The binder covers a mostly helical surface of a DUF4219 domain-containing protein from asterids, where nonpolar side chains lie among acidic and basic ones. Nothing described here has been made or assayed: the structures and the effects on binding are all computed predictions.

Target sequence: MFSKEDYDDWKICMQAHLAALDDEMWVVITEGPLKIMKSNQAFAISNGEPQFLEKSRHEYTSEDKKKANLDNVARDILYKTLDKDKNMFSKIKTCATAKDIWEKLTQICEGSDETKECWGSGSARRRGSGRT

Starting binder, an 89-residue minibinder: GEEERKKMLQEMIDMEQFLFKLLEESKKKYGIELDDSFKVEAVKREKQAADGIQKLIDSGKYSEKTRFMLEIFKEVFLEGAKIIERSLQ

The two are predicted to dock like this:
């Protein structure tokens, strides 16, 4: 069973490795799927219109399609690094985005009574105080 | 000790190479064709990450435990860059 400190260490390692290898992967994991935007032509003629709108899928360029698939890549990597922990994998396999997976892992580490059986809740509290 | 450090270093190098292989395979799976530029950029980023870690180490503001891990990550990134560079030749 992973302790809470083991998962905190795992998250730090994953962040460091992915950011070094492919910085877009870390952006997608922390911020969510990239939104593919276009200028809103109504902005210049209507009060309250947003400056940008999301593109429809039929408006995607080849580069837009690649950006849209980055979340699928991030999810695939996260699943494959966690698939050895069967209990954890079952909790995350229904998540819709890589960000949801990452937030679920954080929630499991910090706040769930169920995760106290696997590890203590002290790592998050200690992280802000001792700094050693 | 030194034996524990060498073992941890090798395990983390192995993990990084595993992650790089997963990145390549998963991007191919989702229709993102990779060429040598992907590896060149990864090498560049790993060297930049090692330089950034060195600046953190030089700041002197981290605990001995944290500095130990920073040194390990720096070495992992430098070795990873070498391995990826060799695969380009």

In the starting model, binder helix 1 runs across target M14, H17, L21 and I77, and its S26, K29 and Y30 gather around target D76. Helix 2 meets target A20 to D23, while F73 and F77 of helix 3 rest near target A16. This design is the first template. Each trial mutates the template and is compared with it, and a variant that improves on it takes its place.

Trial 1 is L23F, and predicted affinity is much lower. Binder L23, in helix 1, nestles among target L21, D22, M25 and I77. The variant cannot be placed reliably on the target, so its contacts are unknown. Phenylalanine keeps the site nonpolar, which suggests that its larger, rigid ring fits poorly where a branched leucine sits comfortably.

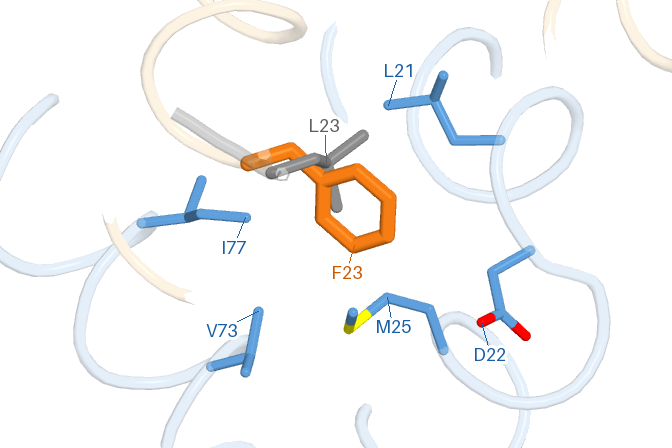
L23F beside target L21, D22, M25 and I77, with the old side chain in gray, the new one in orange and target residues in blue. The close-ups each come from a single predicted structure, whose polar contacts are dashed; only those that persist from model to model count as bonds in the text.

Trial 2, M12N, leaves predicted binding essentially unchanged. Binder M12 in helix 1 only grazes target C13 and H17, whereas the asparagine hydrogen-bonds to H17. Meanwhile binder L23 loses contact with target L21 and D22, and binder R45 loses its bond to the target A20 backbone, perhaps offsetting the gain. The template keeps M12.

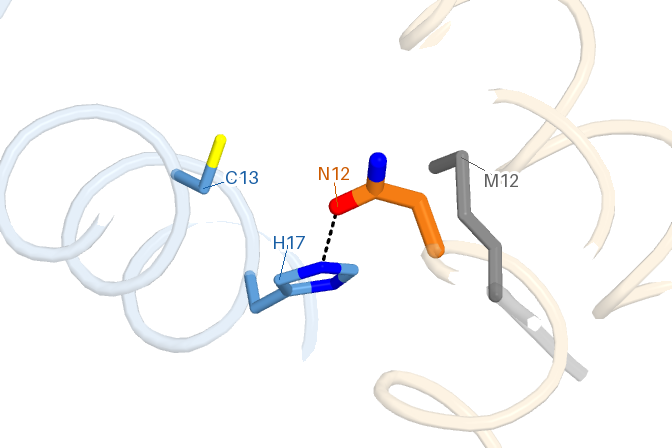
M12N with target C13 and H17.

In trial 3, F38M+A42R, the modelled interaction gets weaker. Both positions are in binder helix 2, where F38 lies against target D22 and A42 just reaches target A20 and L21. No dependable bound arrangement emerges. Losing the ring or forcing a long, charged arginine into an alanine's space could each be responsible.

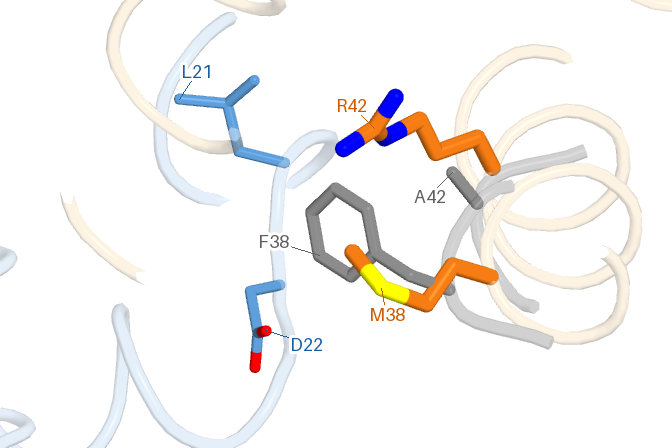
F38M+A42R with target L21 and D22.

Trial 4, M12Y+L23R, is predicted to impair binding severely. The model gives no trustworthy placement for this variant. Binder M12 is peripheral, but the arginine puts a charge where L23 meets the nonpolar target L21, M25 and I77. Given trial 1, position 23 is the likelier cause, although the tyrosine is not tested alone.

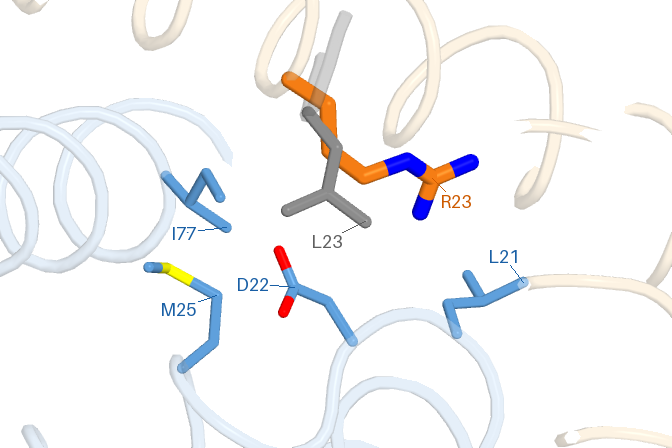
L23R, with the variant overlaid on the template's pose, near target L21, D22, M25 and I77.

Trial 5 combines R45W+S63D, and predicted affinity is lower. Binder R45 in helix 2 donates hydrogen bonds to the backbone of target A20 and L21. Tryptophan still touches target A20 and D23 but makes neither bond. Binder position 63, in a loop, has no lasting contact with the target in either form, so the missing arginine bonds are the more plausible explanation.

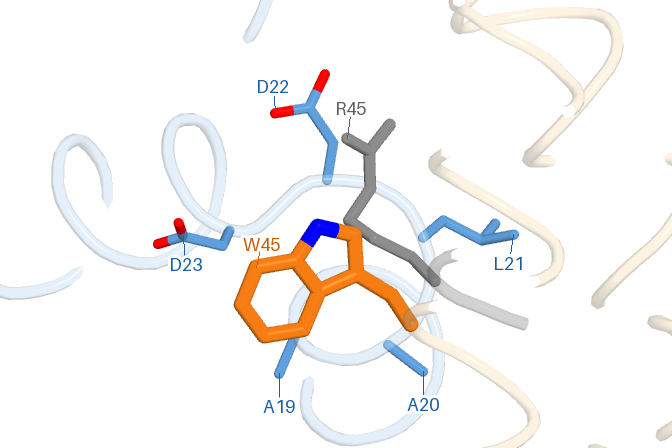
R45W with target A19, A20, L21, D22 and D23.

With F77P in trial 6, the modelled interaction weakens. Binder F77 covers target A16 and A20, whose small side chains leave room for a ring, and the variant's position on the target is uncertain. Proline removes that ring and also lacks the backbone NH that a helix needs, so it may disturb helix 3 as well.

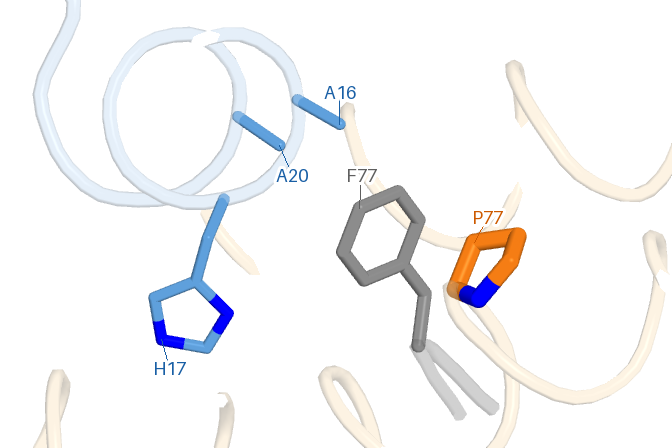
F77P with target A16, H17 and A20.

Trial 7, E46W, is predicted to impair binding. Like the glutamate it replaces in helix 2, the tryptophan touches target A20 and L21. However, the binder settles differently, with its L23 leaving target D22 and M25 and its E16 leaving target L21. The added bulk appears to displace helix 1 without reaching any new partner of its own.

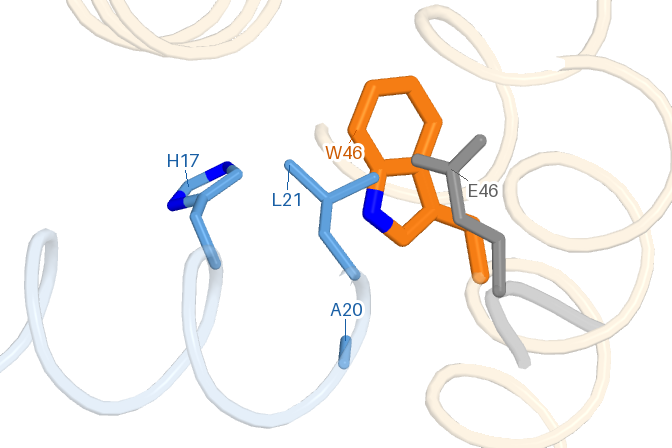
E46W with target H17, A20 and L21.

Trial 8 is F38K, which lowers predicted affinity. Although target D22 and E24 are acidic, the lysine forms no salt bridge: it gives up the ring's contact with D22 and only brushes E24. Binder L19 loses target H17, and binder E11 ends up near the like-charged target D9. A ring at position 38 may help seat the binder in a way that a flexible cation cannot.

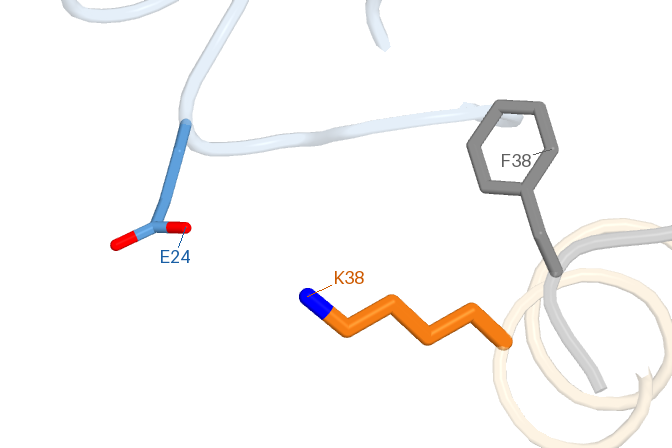
F38K near target E24, with the template overlaid on the variant's pose.

In trial 9, S26A+F38D, the modelled interaction gets far weaker. Alanine removes the hydroxyl through which binder S26 bonds to target D76, and aspartate replaces the ring beside target D22 with a potentially repulsive charge. Both are plausible costs, but the bound arrangement is too uncertain to show either, and their shares cannot be separated.

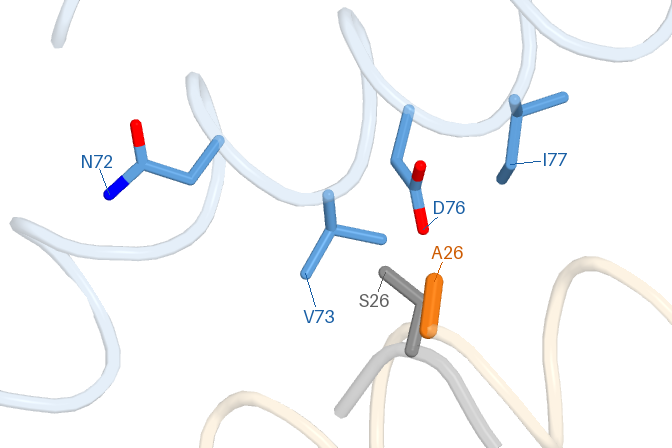
S26A with target N72, V73, D76 and I77.

Trial 10, M15F+F38Y, is predicted to improve binding. In binder helix 1, F15 keeps the methionine's contacts with target M14 and H17 and extends to W10 and C13. Y38 keeps a ring against target D22 and adds a hydrogen bond to it. Binder L19 also gains target L18 and L21. Broader nonpolar coverage and the new bond could both contribute, and neither mutation is tried alone. The pair enters the template.

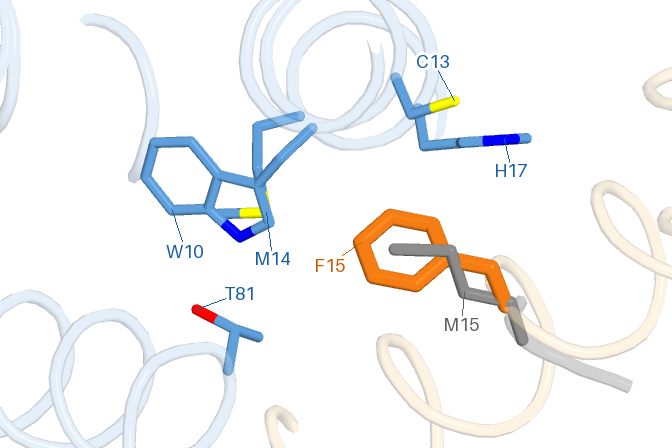
M15F with target W10, C13, M14, H17 and T81.

Trial 11 is E4Q+Y38A, and predicted affinity falls sharply. Binder position 4 stays clear of the target before and after. A38 loses both the hydrogen bond and the ring contact with target D22, while binder E16 and L19 lose target L21. Truncating the tyrosine probably accounts for the drop, in line with the other nonaromatic replacements here.

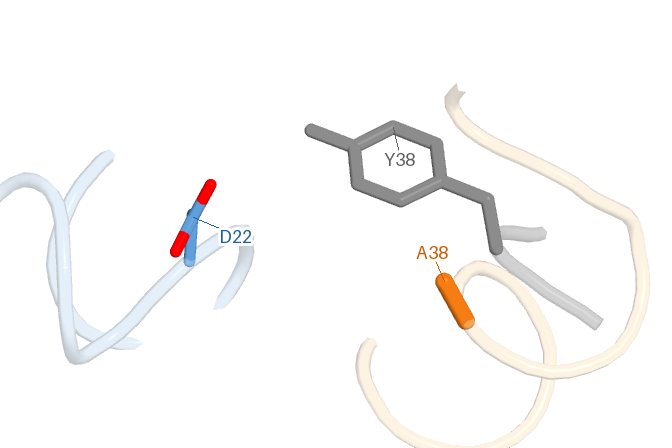
Y38A with target D22.

For trial 12, F73E, the modelled interaction gets stronger. In the template, binder F73 of helix 3 lies against target I12 and A16. The glutamate instead hydrogen-bonds to target H17 and touches W119. A carboxylate is a good acceptor for a histidine NH, and this pairing seems to be worth more than the ring's nonpolar contacts. E73 joins the template.

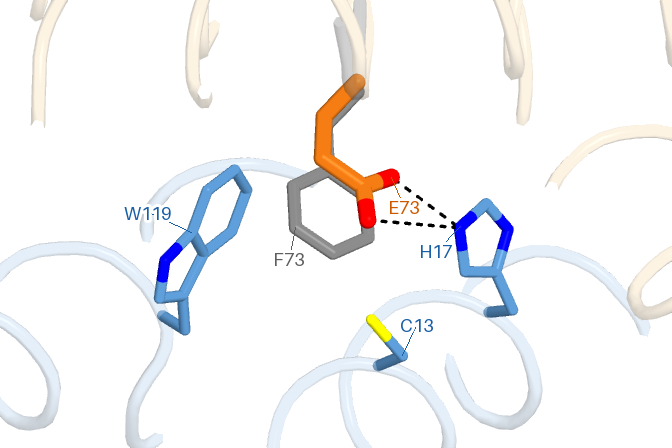
F73E near target C13, H17 and W119, with the preceding template overlaid on the variant's pose.

Trial 13, F77Y, makes no appreciable difference to predicted affinity. The tyrosine preserves binder F77's contacts with target A16, H17 and A20 and adds a hydrogen bond to the A16 backbone. That bond may only repay the cost of taking the hydroxyl out of water. Either ring seems acceptable, and F77 stays.

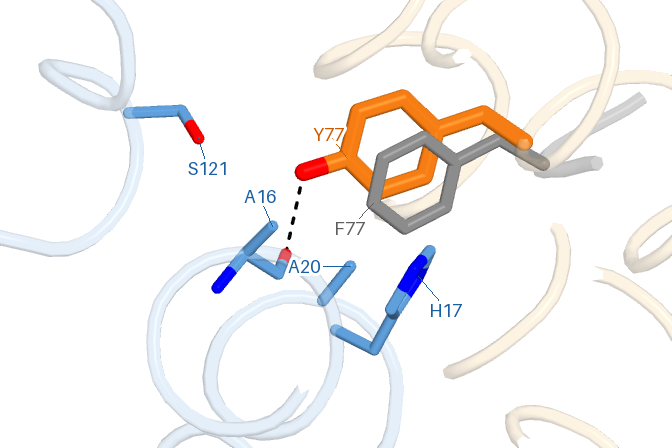
F77Y with target A16, H17, A20 and S121.

Trial 14, L19Y+K61Y, is predicted to impair binding greatly. Binder L19 in helix 1 sits against target M14, H17 and L21. Tyrosine keeps M14, reaches target T81 and hydrogen-bonds to target W10, but abandons H17 and L21. In a binder loop, K61 loses its salt bridge to target E117, and Y61 finds no stable partner. Either loss could outweigh the new bond.

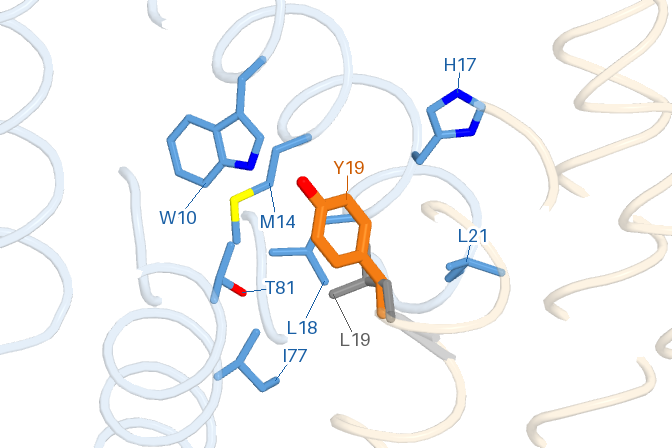
L19Y with target W10, M14, H17, L18, L21, I77 and T81.

After L70P in trial 15, the modelled interaction is about as strong as before. Binder L70 in helix 3 touches target W119, and proline drops that contact, suggesting that it contributes little. The contacts do not explain why a proline is tolerated within this helix. The template retains L70.

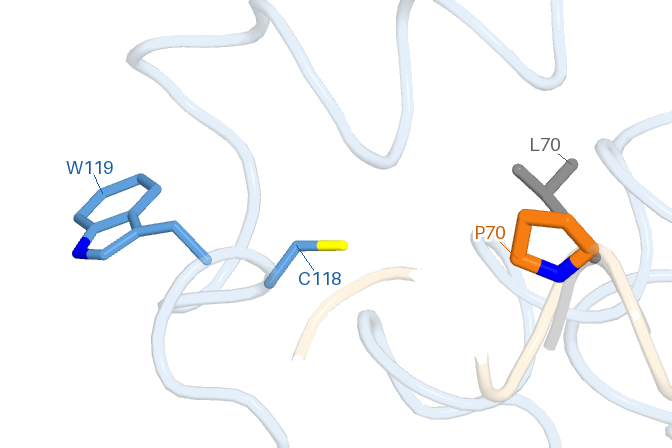
L70P with target C118 and W119.

Trial 16 is K27M+Y38W, and predicted affinity is higher. Binder K27 in helix 1 forms salt bridges with target D22 and E24 and touches M25 and V73. Methionine keeps V73 and lies against target K66, where an uncharged chain may be more at ease than a lysine. W38 loses the bond to target D22 and only skims L21 and D22, and the binder moves on the surface. With so many polar contacts surrendered, the gain is not well explained and cannot be assigned to either mutation. Both are carried forward.

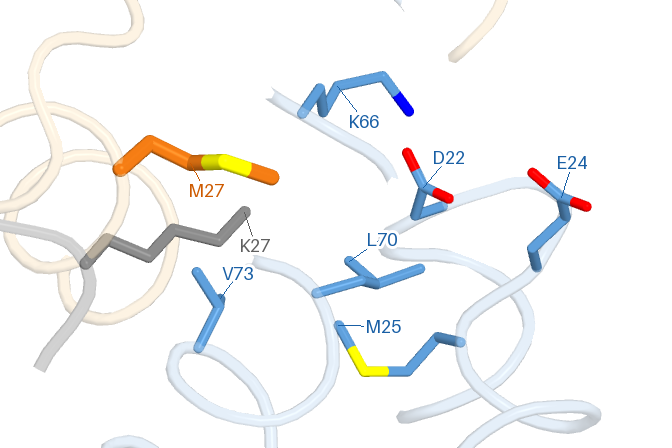
K27M with target D22, E24, M25, K66, L70 and V73.

The best design overall is the trial 16 variant, M15F+K27M+F38W+F73E relative to the start. Its predicted binding is far stronger than the starting binder's, and its interface is modelled with confidence.

Final binder: GEEERKKMLQEMIDFEQFLFKLLEESMKKYGIELDDSWKVEAVKREKQAADGIQKLIDSGKYSEKTRFMLEIEKEVFLEGAKIIERSLQ

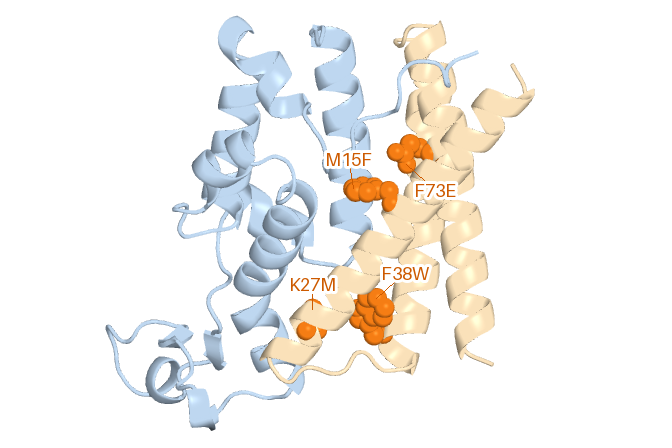
The final complex, with the target in pale blue, the binder in pale orange and side chains that differ from the start as orange spheres.

For this target, the predictions favor a nonpolar face on binder helix 1, laid across target M14, H17, L21 and I77. They support leucine at binder position 23 and, on the evidence of paired mutations, phenylalanine at 15, leucine at 19 and methionine at 27. Position 38 does best with an aromatic side chain, even though the final tryptophan makes little direct contact. Position 77 takes phenylalanine or tyrosine over target A16 and H17.

Around these, the models favor polar groups with specific partners: binder E73 bonding to target H17, binder R45 to the target A20 and L21 backbone and to D23, and binder S26, K29 and Y30 to target D76. In the final model, binder S63, K65 and T66 also engage the acidic patch of target E5, D6 and D9, though no trial tests those contacts.

The predictions argue against a bulky ring or a charge at binder position 23, tryptophan at 45 or 46, proline at 77, and small or charged residues at 38. They also give no reason to chase hydrogen bonds for their own sake, since those added at positions 12 and 77 leave predicted affinity where it was.